The target is the Dicer dsRNA-binding fold domain of Dicer-like protein 1 from Chaetomium globosum: SLICLAAFVASLPHPPEVNLTAGYLVLSVPGGYQCEVTLPESSPIRSATGKVYASKAVAKCSAAYEMCLMLIKGKYLDQHLRPTFTKQLPA

The starting binder is a nanobody, numbered sequentially along its chain: QVQLQESGGGLVQPGGSLRLSCAASGYTISNYVMNWVRQAPGEGREWVSGIMSHTGRTYYADSVKGRFTIARDNVKNTLYLLMDSLKSDDTAVYYCARDLDYYYDDIYADYWGQGTQVTVSS

Folding the sequences together gives this model.
Amino acid sequence: SLICLAAFVASLPHPPEVNLTAGYLVLSVPGGYQCEVTLPESSPIRSATGKVYASKAVAKCSAAYEMCLMLIKGKYLDQHLRPTFTKQLPA
Amino acid sequence: QVQLQESGGGLVQPGGSLRLSCAASGYTISNYVMNWVRQAPGEGREWVSGIMSHTGRTYYADSVKGRFTIARDNVKNTLYLLMDSLKSDDTAVYYCARDLDYYYDDIYADYWGQGTQVTVSS
């Protein structure tokens, strides 16, 4: 999900003045739309591709969902979609 | 504060070329997906091209493939759109936009530039 992935990205090591975000790009493909998501370089998993859907918004959610599944399989998120890293403190 | 400023638009004849620039300030451009989006009179917004955060992989709408090139200069913190073989259908206001989002099929961004007019007419 978009929210869970945003929380994971926010938990990554970063300078306090930098807001880390996931990058999403939705493309027109045969059958509809497909989104690619990238995570910052400090993430253990850098990219994932969602499934094809008729809606751009759903395609974006699909990419986030697939990335979350990969992070859960790698044990960087738990089954309640929470990061396993210690959250960084504000500067 | 994040600011995006487009420049380089103008009037050009069919088959001509233009280079659009988008100067970014308040953030590091390579950390975000950057996009060009255009809007012709009386039409909705149309995504034109994007460059992925970090990797720099580039993507194009079918309508502009082979004619337009997106580029990013990380030293100048500037996004470019090199437009060749321009057609009347390319006439639009061109915006640079950071990180796109979607509500149904509408295009949104967390930051937009002011837009620069490109007019292709003979």

All structures and effects on binding described here come from a prediction model, not from experiment.

The first trial makes Val33Ile in CDR1 of the starting design, the initial template, and is predicted to weaken binding greatly. Val33 rests against target Gly23 and Leu25, whereas the isoleucine variant has no reliable bound arrangement. Glycine lets a partner approach the strand closely, so there may be no room for even one extra carbon.

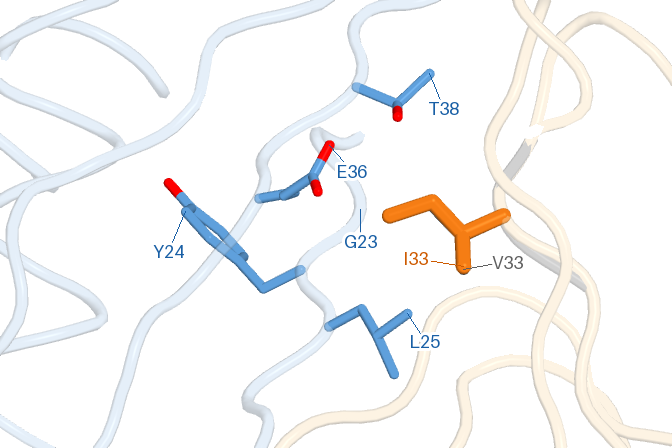
Val33Ile near target Gly23, Tyr24 and Leu25, with the old side chain gray, the new one orange and target residues blue. Each close-up shows one of several predicted models, with close polar atoms joined by dashes; the description keeps to bonds found in a majority of the models.

With Asp99Ser in CDR3, the modelled interface deteriorates sharply. Asp99 only grazes target Thr21, yet the mutant can no longer be placed with confidence. So faint a contact does not explain the loss, although the carboxylate may help shape its own loop.

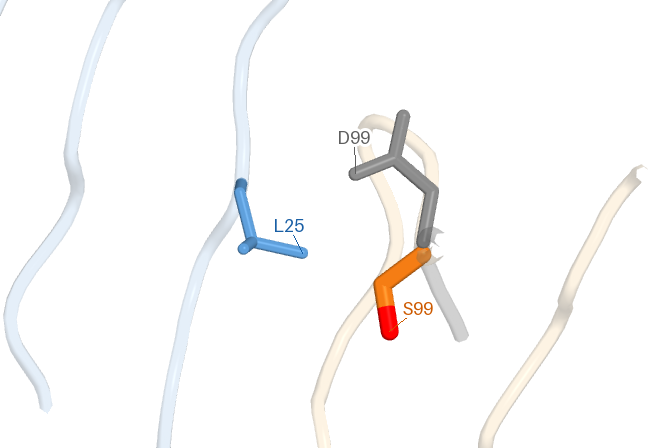
Asp99Ser, shown with target Leu25.

Leu100Ser, at the next position, is strongly disfavored by the calculation. Leu100 makes only marginal contact with target Lys60, but serine leaves the binding mode uncertain. Hydrophobic bulk here perhaps supports CDR3 in a way that a small polar group cannot.

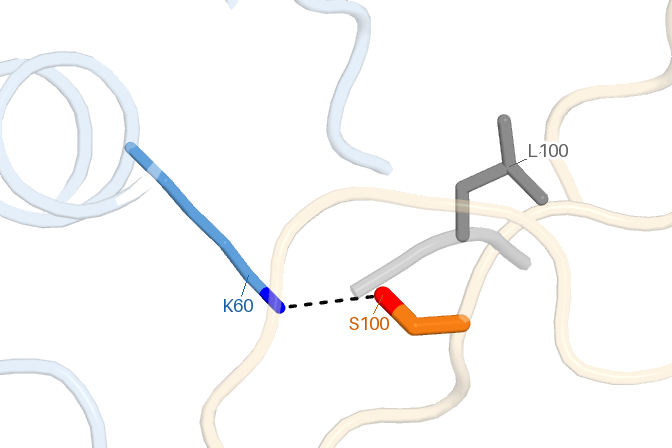
Leu100Ser beside target Lys60.

The charge reversal Asp105Lys is predicted to diminish binding severely. In the template, this CDR3 aspartate just reaches target Lys56, and with lysine in its place no dependable complex emerges. Because charges act beyond touching distance, an attraction to the helical target residues Lys56 and Lys60 may have become a repulsion.

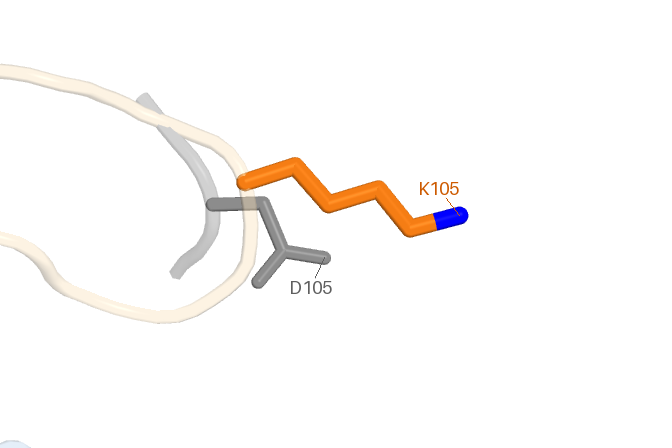
Asp105Lys, with no target residue close enough to be drawn.

Tyr59Asn in CDR2 leaves predicted binding about the same and is not retained. Tyr59 lies against target Leu25 and Leu27 and hydrogen-bonds to target Glu36. Asparagine keeps only the Leu27 contact, and the binder's framework Trp47 loses its own hold on that leucine. In possible compensation, binder Val33 meets target Tyr24, binder Asp101 meets target Pro90, and the backbone of binder Tyr102 hydrogen-bonds to target Lys87.

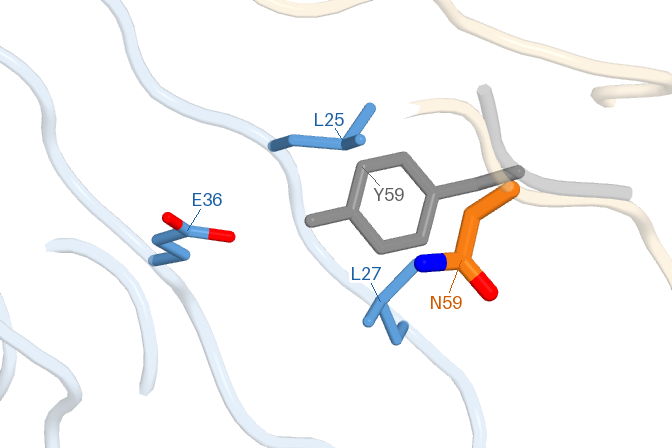
Tyr59Asn facing target Leu25, Leu27 and Glu36.

The next trial, Tyr102Phe in CDR3, is predicted to weaken binding drastically. Tyr102 sits against target Val26, Lys56 and Ala57, but the phenylalanine variant finds no convincing position. Only a hydroxyl is removed, and it has no modelled hydrogen bond to the target, so the contacts leave this result unexplained.

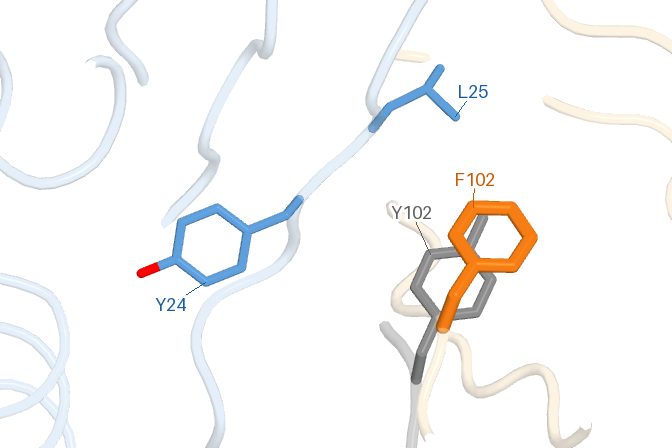
Tyr102Phe, shown with target Tyr24 and Leu25.

Back in CDR1, Val33Phe makes the modelled interface deteriorate severely. The fit of valine against target Gly23 and Leu25 gives way to an ill-defined complex. A branched and an aromatic replacement have now both fared badly, which suggests that size is the limit here.

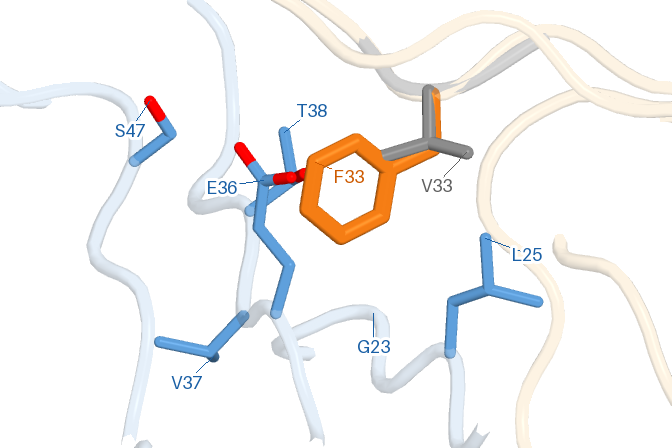
Val33Phe with target Gly23, Leu25, Glu36 and Thr38.

Tyr59Trp is heavily disfavored by the calculation. No trustworthy arrangement replaces the contacts of tyrosine with target Leu25, Leu27 and Glu36. Since the smaller asparagine is tolerated, the likelier difficulty is accommodating the broad indole ring.

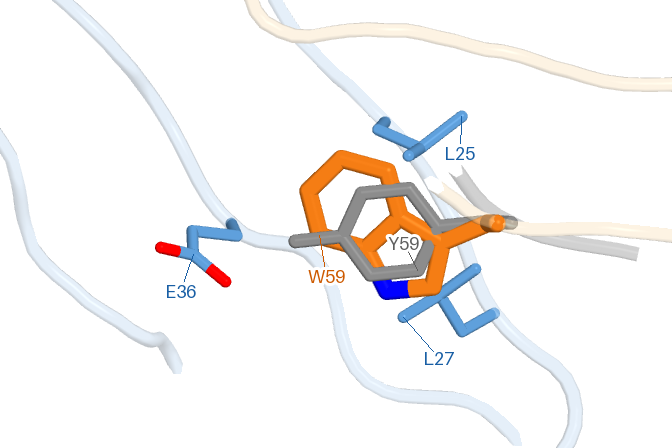
Tyr59Trp beside target Leu25, Leu27 and Glu36.

In CDR3, Asp101Val is predicted to diminish binding greatly. Asp101 forms a salt bridge with target Lys60, and the valine variant cannot be positioned reliably. The missing charge is a plausible cause, though branching next to the backbone could also disturb the loop.

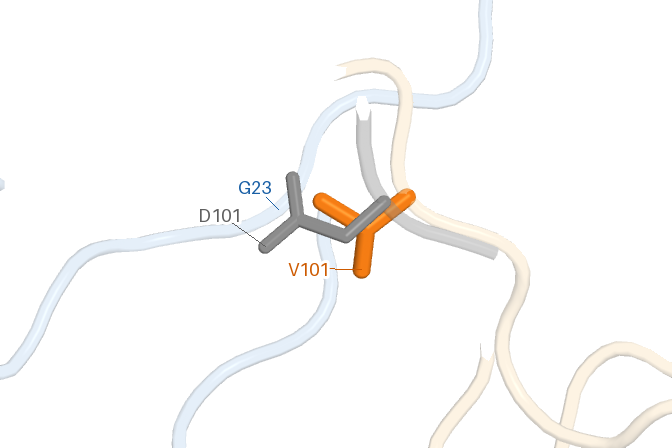
Asp101Val, shown with target Gly23.

The CDR2 mutation Ile51Phe is essentially neutral in the calculation, and the template stands. Ile51 brushes target Leu25, while phenylalanine has no persistent partner on the target. Nearby, binder Met52 gains contact with target Gly23, and binder His54 meets target Thr38 and hydrogen-bonds to the backbone of target Thr21. Binder Ser53, however, loses its hydrogen bond to target Thr38, so the loop seems to exchange interactions of similar worth.

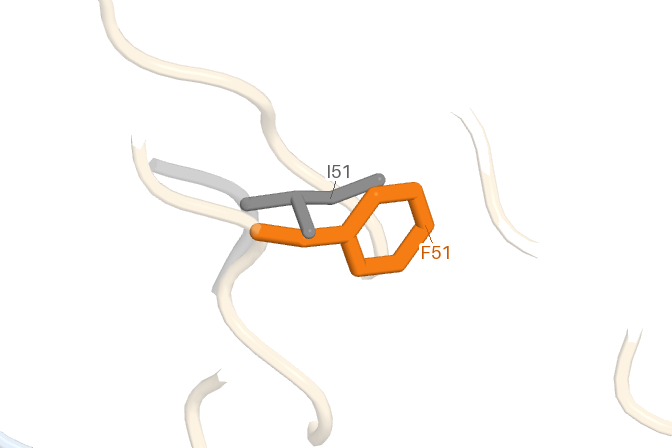
Ile51Phe, with no target residue near enough to appear.

When Met52Tyr is introduced next door, the modelled interface deteriorates sharply. Met52 spreads across the target strand residues Leu25, Glu36 and Thr38, whereas tyrosine yields no credible binding mode. A flexible, unbranched chain can probably follow this surface where a rigid ring cannot.

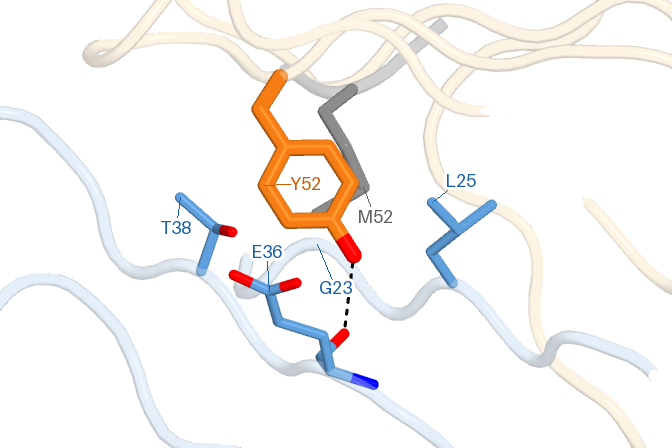
Met52Tyr with target Gly23, Leu25, Glu36 and Thr38.

Asp101Ala is predicted to weaken binding severely. The salt bridge to target Lys60 is removed, and the complex becomes uncertain. Alanine has neither the bulk nor the branching of valine, so the two trials together point to loss of the carboxylate.

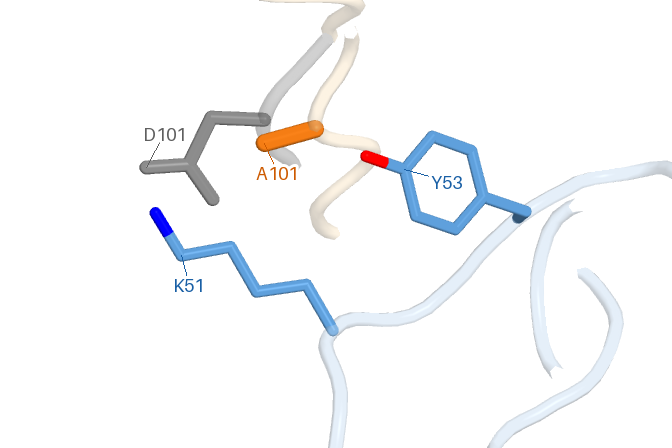
Asp101Ala, shown with target Lys51 and Tyr53.

Leu100Ile is predicted to strengthen binding, and this variant becomes the template. A glancing contact with target Lys60 is replaced by an equally light one with target Tyr24, which hardly accounts for the gain. Taken with the serine trial, the result suggests that the position needs hydrophobic bulk, and that isoleucine may shape CDR3 more suitably.

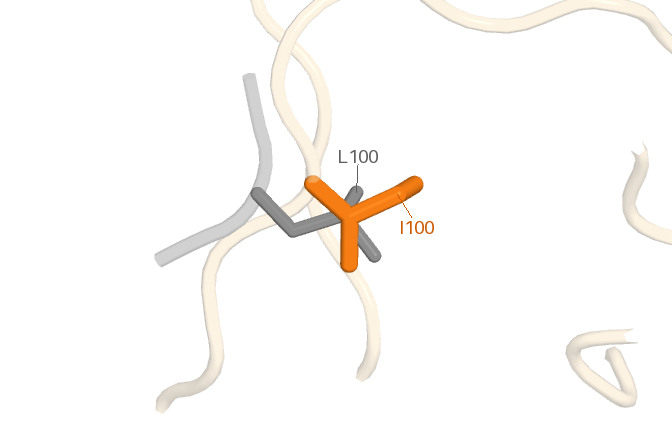
Leu100Ile, with no target residue within drawing range.

On this template, His54Phe in CDR2 is predicted to boost binding and is carried forward. Histidine lies against target Pro40 and Glu41, while phenylalanine covers target Thr38, Leu39 and Pro40, where a strand runs into a loop. Contacts also appear between binder Asn31 and target Leu20, binder Met52 and target Tyr24, and binder Thr55 and target Thr38. The nonpolar ring probably suits this largely aliphatic patch better than imidazole does, letting its neighbors settle closer.

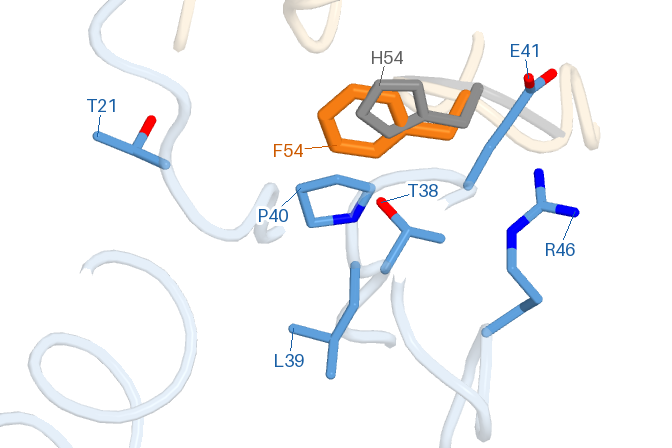
His54Phe among target Thr38, Leu39, Pro40 and Glu41.

With Tyr59His, the modelled interface improves slightly, and the mutation joins the template. Histidine preserves the contacts with target Leu25 and Leu27 and the hydrogen bond to target Glu36, giving up only the additional packing that tyrosine makes against Glu36 in this background. No new contact explains the small gain. A compact polar ring may simply fit more easily, doing more than asparagine without the bulk of tryptophan.

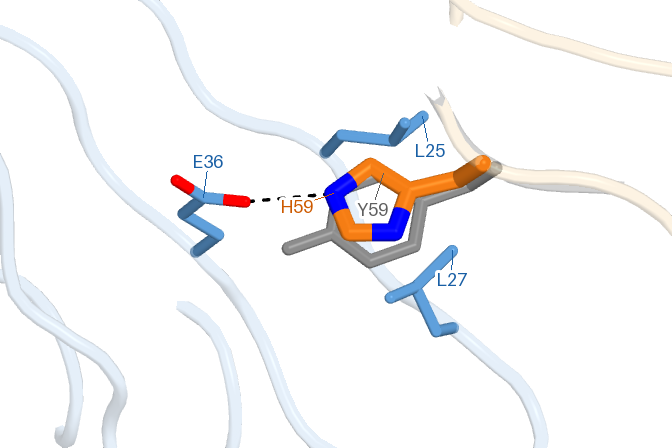
Tyr59His next to target Leu25, Leu27 and Glu36.

Met52Lys is strongly disfavored by the calculation. Methionine now touches target Tyr24, Leu25, Glu36 and Thr38, and lysine gives no well-defined complex despite the nearby glutamate. The cost of burying a charge presumably outweighs any attraction. Together with the tyrosine trial, this suggests a site that needs both flexibility and nonpolar character.

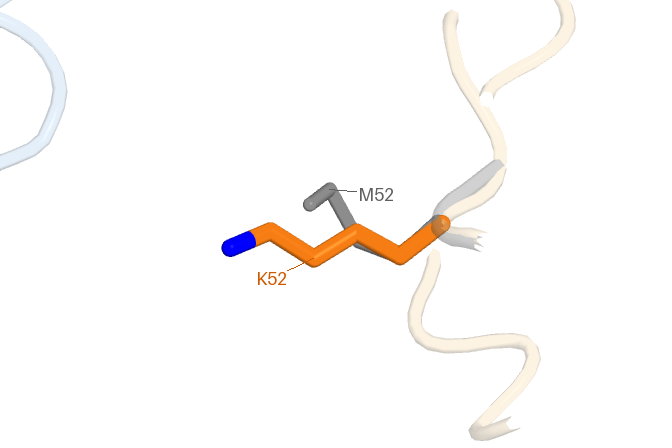
Met52Lys, with no target residue close enough to be shown.

Arg57His in CDR2 makes no appreciable difference to predicted binding, so the template keeps arginine. Arg57 leans on target Glu36 and forms a salt bridge with it, while histidine leans on the same residue and offers a hydrogen bond. A polar partner for this carboxylate appears to be enough, even without a full positive charge.

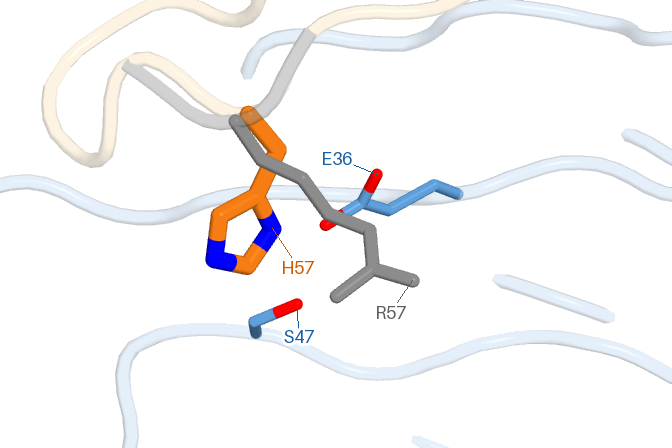
Arg57His with target Glu36 and Ser47.

The best design overall is His54Phe/Tyr59His/Leu100Ile: QVQLQESGGGLVQPGGSLRLSCAASGYTISNYVMNWVRQAPGEGREWVSGIMSFTGRTHYADSVKGRFTIARDNVKNTLYLLMDSLKSDDTAVYYCARDIDYYYDDIYADYWGQGTQVTVSS

It is predicted to bind far better than the starting nanobody, although its interface is modelled with only moderate confidence.

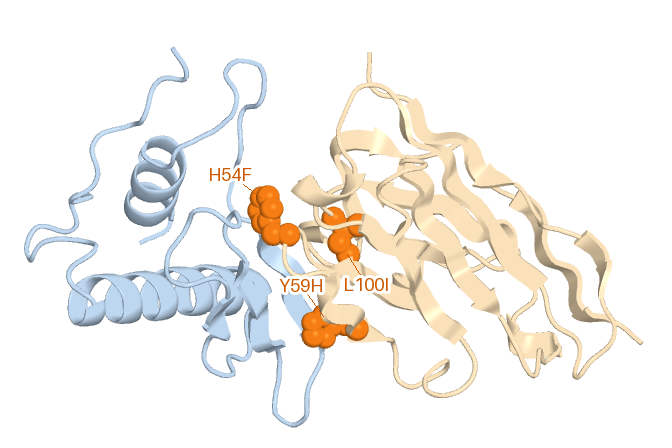
The whole final complex, with the target pale blue, the binder pale orange and the side chains of His54Phe/Tyr59His/Leu100Ile as orange spheres.

The predictions favor a binder that covers the target's strand surface around Leu25 with closely fitted nonpolar side chains. On the binder, this means a small valine at 33, the framework tryptophan at 47, a flexible methionine at 52 and isoleucine at 100, all of which touch that leucine in the final model. Phenylalanine at binder position 54 extends the cover to target Leu20, Thr38, Leu39 and Pro40.

Polar interactions complete the site. Target Glu36 is served by a compact hydrogen-bonding ring at binder position 59 and by arginine or histidine at 57, while target Thr38 hydrogen-bonds to binder Ser53. Facing target Lys56 and Lys60, the calculation favors keeping binder Asp101 for its salt bridge and binder Tyr102 complete with its hydroxyl. It disfavors extra bulk at binder position 33, tyrosine or lysine at 52, tryptophan at 59 and serine at 100. It also argues for leaving binder Asp99 and Asp105 in place, however lightly they touch the target.